User: What surface does this nanobody cover on the glucose-specific phosphotransferase enzyme IIA component from Bacillota?

Target: MLFSIFGRNKLGDPVVKIVAPMSGRVVDLAEVPDKVFSAKMVGDGVAIEPSEGLVVSPFDGLVKQVFPTGHALVMESKEGLSLLIHIGIETVNLKGEGFKVLVSEGQAVKVGTPLVEFEMELIKDKGFPLVSPFVIPEMDLVDKIKSSGLKEVKKGQDVLIEVFLKRKDEHK

Starting nanobody: QLQLVESGGGLVQAGGSLRLSCTASGSAGSMGWFRQGPGKEREFVAVIVEDLGFSYYVDSVKGRFTISRDNAKNTLYLQMNSLKSEDTAVYYCAAITPSDPNILYWGKGTRVTVSS

Expert: It covers hydrophobic target residues such as Val36, Met41 and Phe67, together with His86 on a strand and the acidic loop residues Asp34 and Glu90. Numbering runs sequentially along each chain, without an antibody scheme. All structures and outcomes here are computed, not measured.

User: Would you expect N102D to destabilise the complex?

Expert: Yes, the predicted loss is large, so the starting design remains the template, the best so far. Binder Asn102 rests against target Pro33, whereas the variant cannot be placed reliably. Repulsion from target Asp34 may contribute.

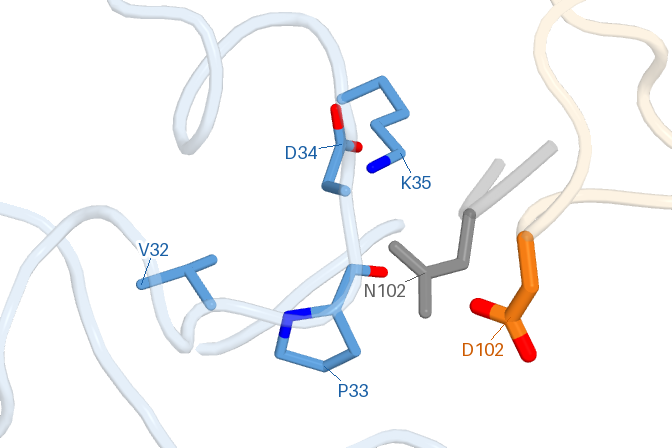
N102D is overlaid on the earlier pose near target Pro33 and Asp34, with the old side chain gray, the new one orange and the target blue. Throughout, dashed lines are the polar contacts of just the one model drawn; only those that persist from model to model count as bonds in the text.

User: Does D100N raise, lower or preserve binding?

Expert: It likely raises it, and Asn100 enters the template. Neither side chain touches the target consistently, so contacts don't explain the gain.

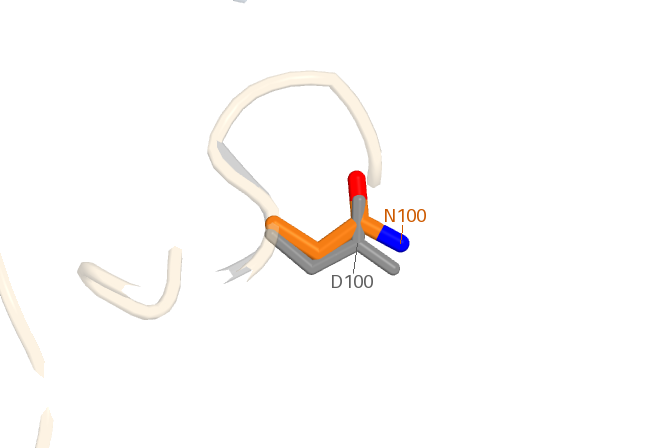
D100N is shown with no target residue close enough to draw.

User: Where does N102Y land relative to the template?

Expert: Far below it in the prediction, so Asn102 stays. The variant has no dependable pose; perhaps a ring fits poorly where asparagine meets target Pro33.

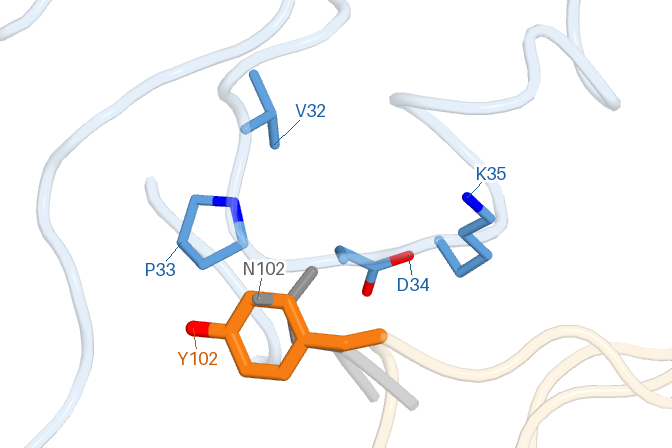
N102Y is shown beside target Val32 through Lys35.

User: What happens to binding with F54T?

Expert: It likely rises sharply, and Thr54 is kept. Binder Phe54 lies against target Phe67, which threonine only grazes. The smaller side chain may relieve crowding, though the contacts alone don't establish that.

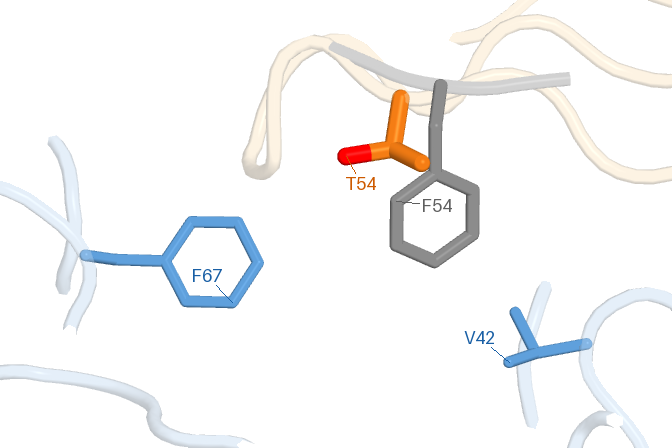
F54T is shown with target Val42 and Phe67.

User: Were the binder to carry N100D, how would it fare?

Expert: Likely on par with the template, which keeps Asn100. Again neither residue makes a lasting contact, and asparagine's earlier advantage is not evident alongside Thr54.

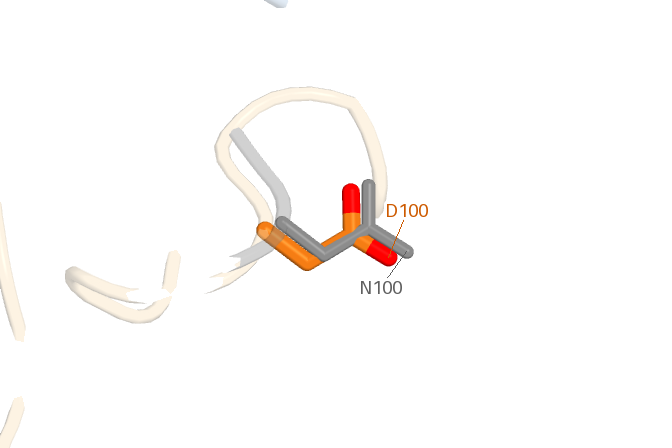
N100D appears with no target residue within drawing range.

User: Would you expect N102Y to destabilise the complex on this template?

Expert: Yes, likely severely, and it is dropped. Tyrosine here touches target Pro33 just as asparagine does, so that contact alone seems insufficient.

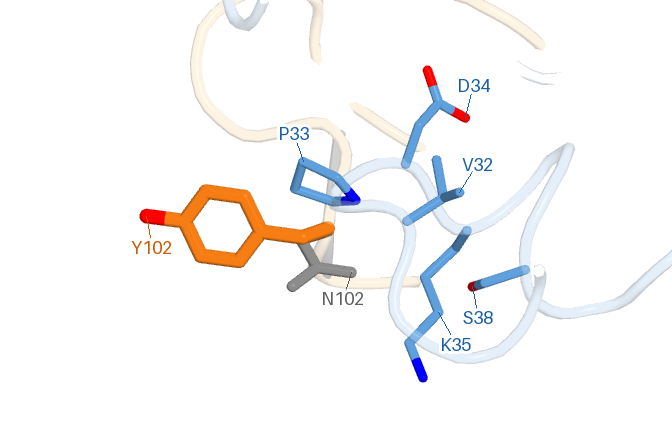
N102Y is shown with target Val32 through Lys35, and Ser38.

User: Does N102F raise, lower or preserve binding?

Expert: It lowers predicted binding greatly, leaving the template unchanged. Phenylalanine also meets target Pro33. Since it lacks tyrosine's hydroxyl, the shared problem is probably the bulky ring or the missing amide.

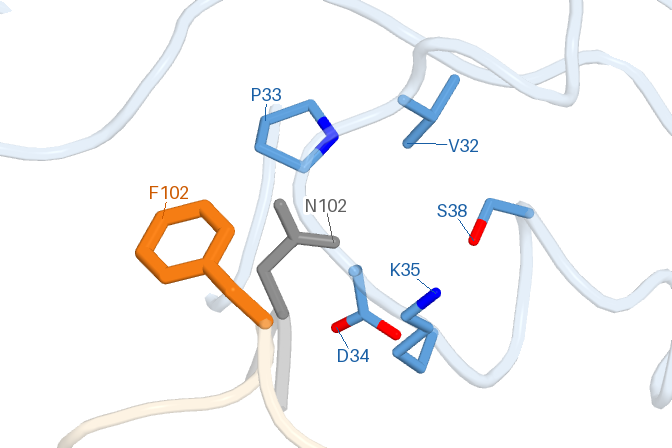
N102F is shown near target Pro33, Asp34 and Ser38.

User: Where does G29S+P98G+P101G land?

Expert: Likely far below the template, so none is kept. Beforehand, binder Gly29 has no stable contact, Pro98 brushes target Glu90, and Pro101 sits against target Asp34 and Glu90, with a backbone hydrogen bond to Lys35. The variant's placement is uncertain. Trading two rigid prolines for glycines may loosen the binding loop, but this step isolates no mutation.

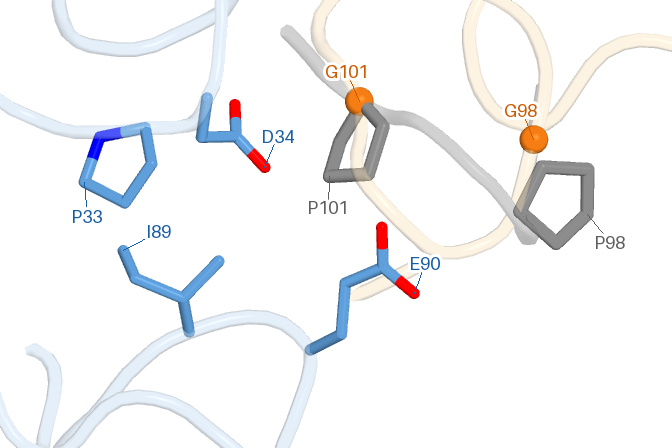
P101G and P98G are shown with target Pro33, Asp34, Ile89 and Glu90.

User: What happens to binding with D51E+I96V+P101S?

Expert: It likely goes up, and all three join the template. Binder Glu51 retains aspartate's hydrogen bond to target His86 and its packing against His86 and Val92. Binder Val96, like isoleucine, only skims the target.

Binder Ser101 keeps the backbone bond to target Lys35 and adds hydrogen bonds to Asp34 and Glu90, including one to Glu90 from its backbone, which proline cannot donate. Binder Asn102 gains a bond to the backbone of target Asp34, while binder Leu52 loses touch with target Leu84. The new bonds plausibly explain the gain, though credit belongs to the combination.

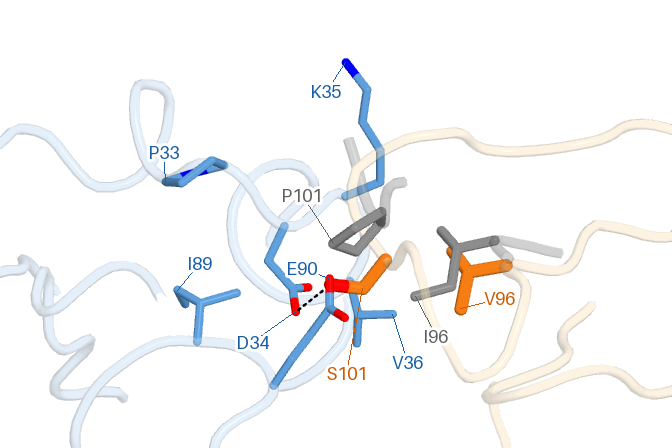
P101S and I96V are shown with target Asp34, Lys35, Val36 and Glu90.

User: Were the binder to carry S101R, how would it fare?

Expert: Likely worse, so Ser101 stays. Arginine forms a salt bridge with target Asp34 and keeps the Lys35 backbone bond, but loses the hydrogen bonds to Glu90. Complementary charge apparently cannot replace serine's close fit.

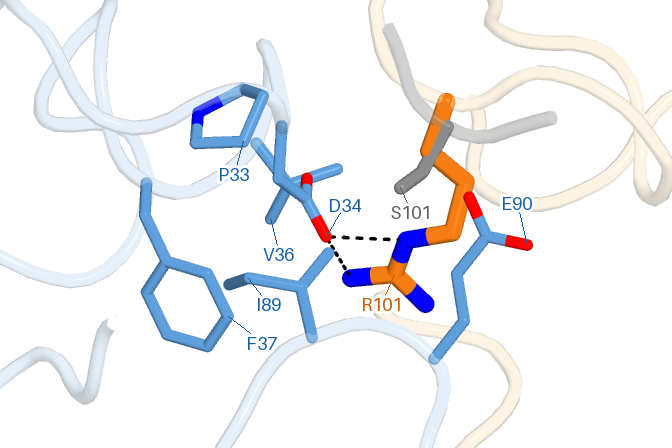
S101R is shown near target Asp34, Phe37 and Glu90.

User: Would you expect N102Q to destabilise the complex?

Expert: Yes, it likely does, and it is set aside. Glutamine still touches target Pro33 but loses the bond to the Asp34 backbone, suggesting that one extra methylene misplaces the amide. Closer packing of binder Val96 against target Val36 does not compensate.

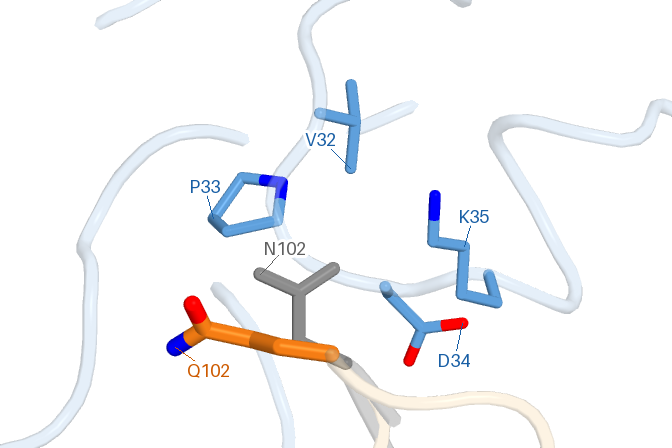
N102Q is shown beside target Val32 through Lys35.

User: Does E51D+S101T+L104T raise, lower or preserve binding?

Expert: It likely lowers it greatly, and the template stands. Binder Asp51 keeps glutamate's contacts, and Thr101 keeps most of serine's but loses the backbone bond to target Glu90. Binder Leu104 lies against target Lys35 and Met41, whereas Thr104 hardly reaches Lys35. Lost hydrophobic packing may matter, but the effects aren't separated.

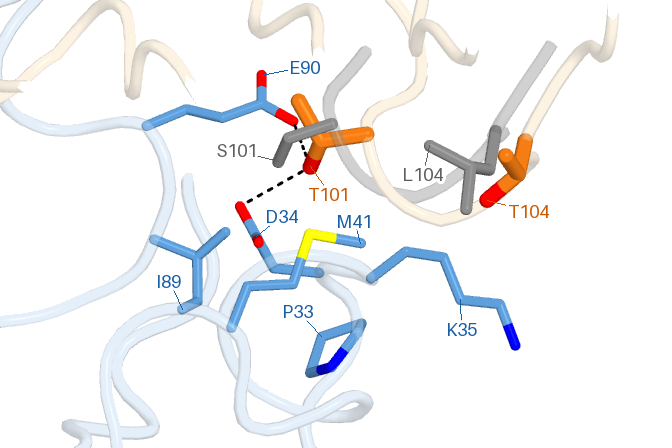
S101T and L104T are shown with target Asp34, Lys35, Met41 and Glu90.

User: Where does E51M land?

Expert: Far below the template in the prediction, so Glu51 stays. Methionine keeps the packing against target His86 and Val92 and adds Phe37, while binder Leu52 regains target Leu84. However, the His86 hydrogen bond disappears, and it seems worth more than the extra packing.

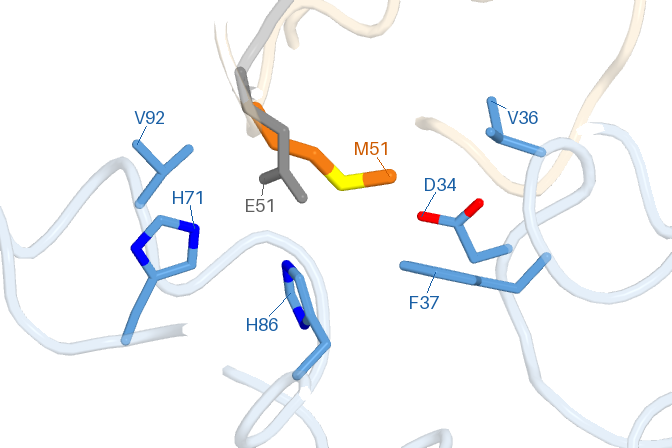
E51M is shown among target Phe37, His71, His86 and Val92.

User: What happens to binding with V47Y+Y56F+N102W?

Expert: It likely falls steeply, and none is carried forward. In the template, binder Val47 contacts target Met41, Tyr56 contacts target Val42 and Pro137, and Asn102 holds target Pro33 and Asp34. The variant yields no trustworthy pose. Tryptophan fits the poor showing of rings at 102, though either other mutation could contribute.

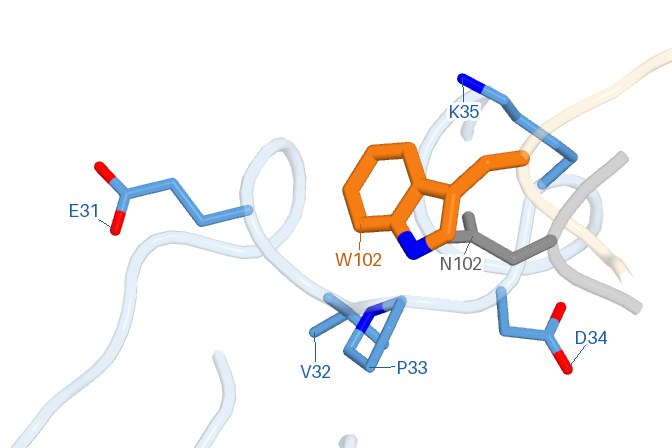
N102W is overlaid on the earlier pose beside target Glu31 through Lys35.

User: Were the binder to carry S101N, how would it fare?

Expert: Likely worse, so serine remains. Asparagine preserves the bond to target Asp34 and both backbone bonds, but loses the side-chain bond to Glu90. That loss may outweigh new contacts from binder Glu51 to target His71 and binder Leu52 to target Val42.

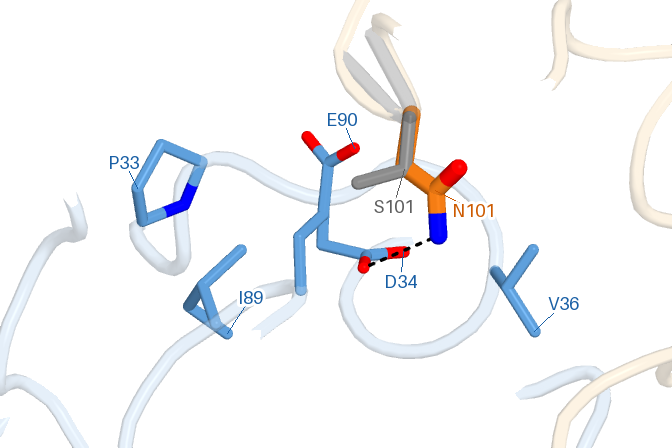
S101N is shown near target Asp34, Ile89 and Glu90.

User: Would you expect E51D+V96I+N102D to destabilise the complex?

Expert: Yes, that is the prediction, and the template is unchanged. Binder Asp51 still hydrogen-bonds to target His86 but no longer packs against it, Ile96 stays marginal, and Leu52 regains target Leu84. Binder Asp102 touches target Pro33 without bonding to the Asp34 backbone. That agrees with N102D's earlier loss, though this step cannot assign blame.

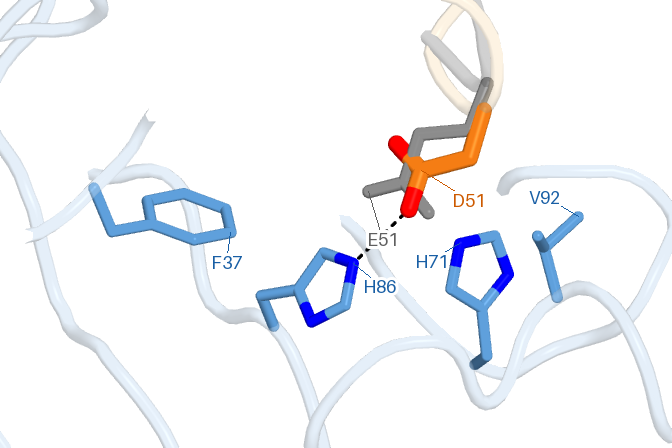
E51D is shown with target Phe37, His71, His86 and Val92.

User: Does N100K raise, lower or preserve binding?

Expert: It likely lowers it greatly, so Asn100 stays. Asparagine grazes target Glu90, while lysine finds no steady partner and the pose shifts. Binder Ser101 loses its bonds to target Asp34 and Lys35, binder Lys62 loses its salt bridge to target Asp140, and binder Glu51 approaches the like-charged Asp34. These changes probably outweigh new contacts from binder Asp59 and Val96 to target Asp140 and Lys35, respectively.

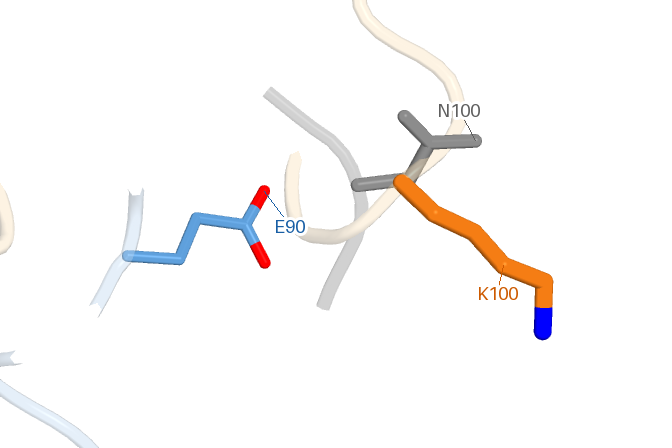
N100K is shown with target Glu90.

User: Which design ranks highest overall?

Expert: The one carrying D51E+F54T+I96V+D100N+P101S, which has a confidently modelled interface and is predicted to bind far better than the start.

Its sequence: QLQLVESGGGLVQAGGSLRLSCTASGSAGSMGWFRQGPGKEREFVAVIVEELGTSYYVDSVKGRFTISRDNAKNTLYLQMNSLKSEDTAVYYCAAVTPSNSNILYWGKGTRVTVSS

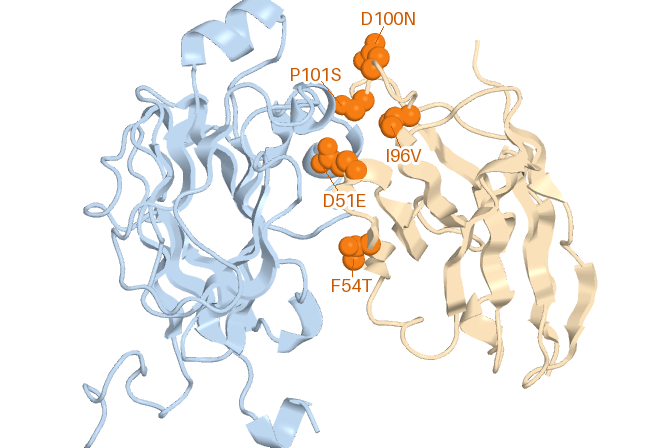
The whole final complex shows the target in pale blue and the binder in pale orange, with side chains that differ from the start as orange spheres.

User: What does this target want from a binder?

Expert: The predictions favor precisely sized polar side chains: Ser101 bridging target Asp34 and Glu90, Asn102 bonding to the Asp34 backbone, and a carboxylate at 51 bonding to target His86. At binder position 54, they prefer threonine to phenylalanine.

Around these, binder Phe34, Phe44, Val47 and Leu104 surround target Met41, Leu52 meets target Phe67, Tyr56 covers target Val42 and Pro137, and Lys62 pairs with target Asp140. None of these is varied alone, so their individual importance is inferred.

In the binder, the predictions argue against rings, aspartate or glutamine at 102, arginine or asparagine at 101, methionine at 51 and lysine at 100. More tentatively, they discourage glycines at 98 and 101 and shortening Leu104. Although the target offers acidic residues here, well-placed hydrogen bonds fare better than added positive charge.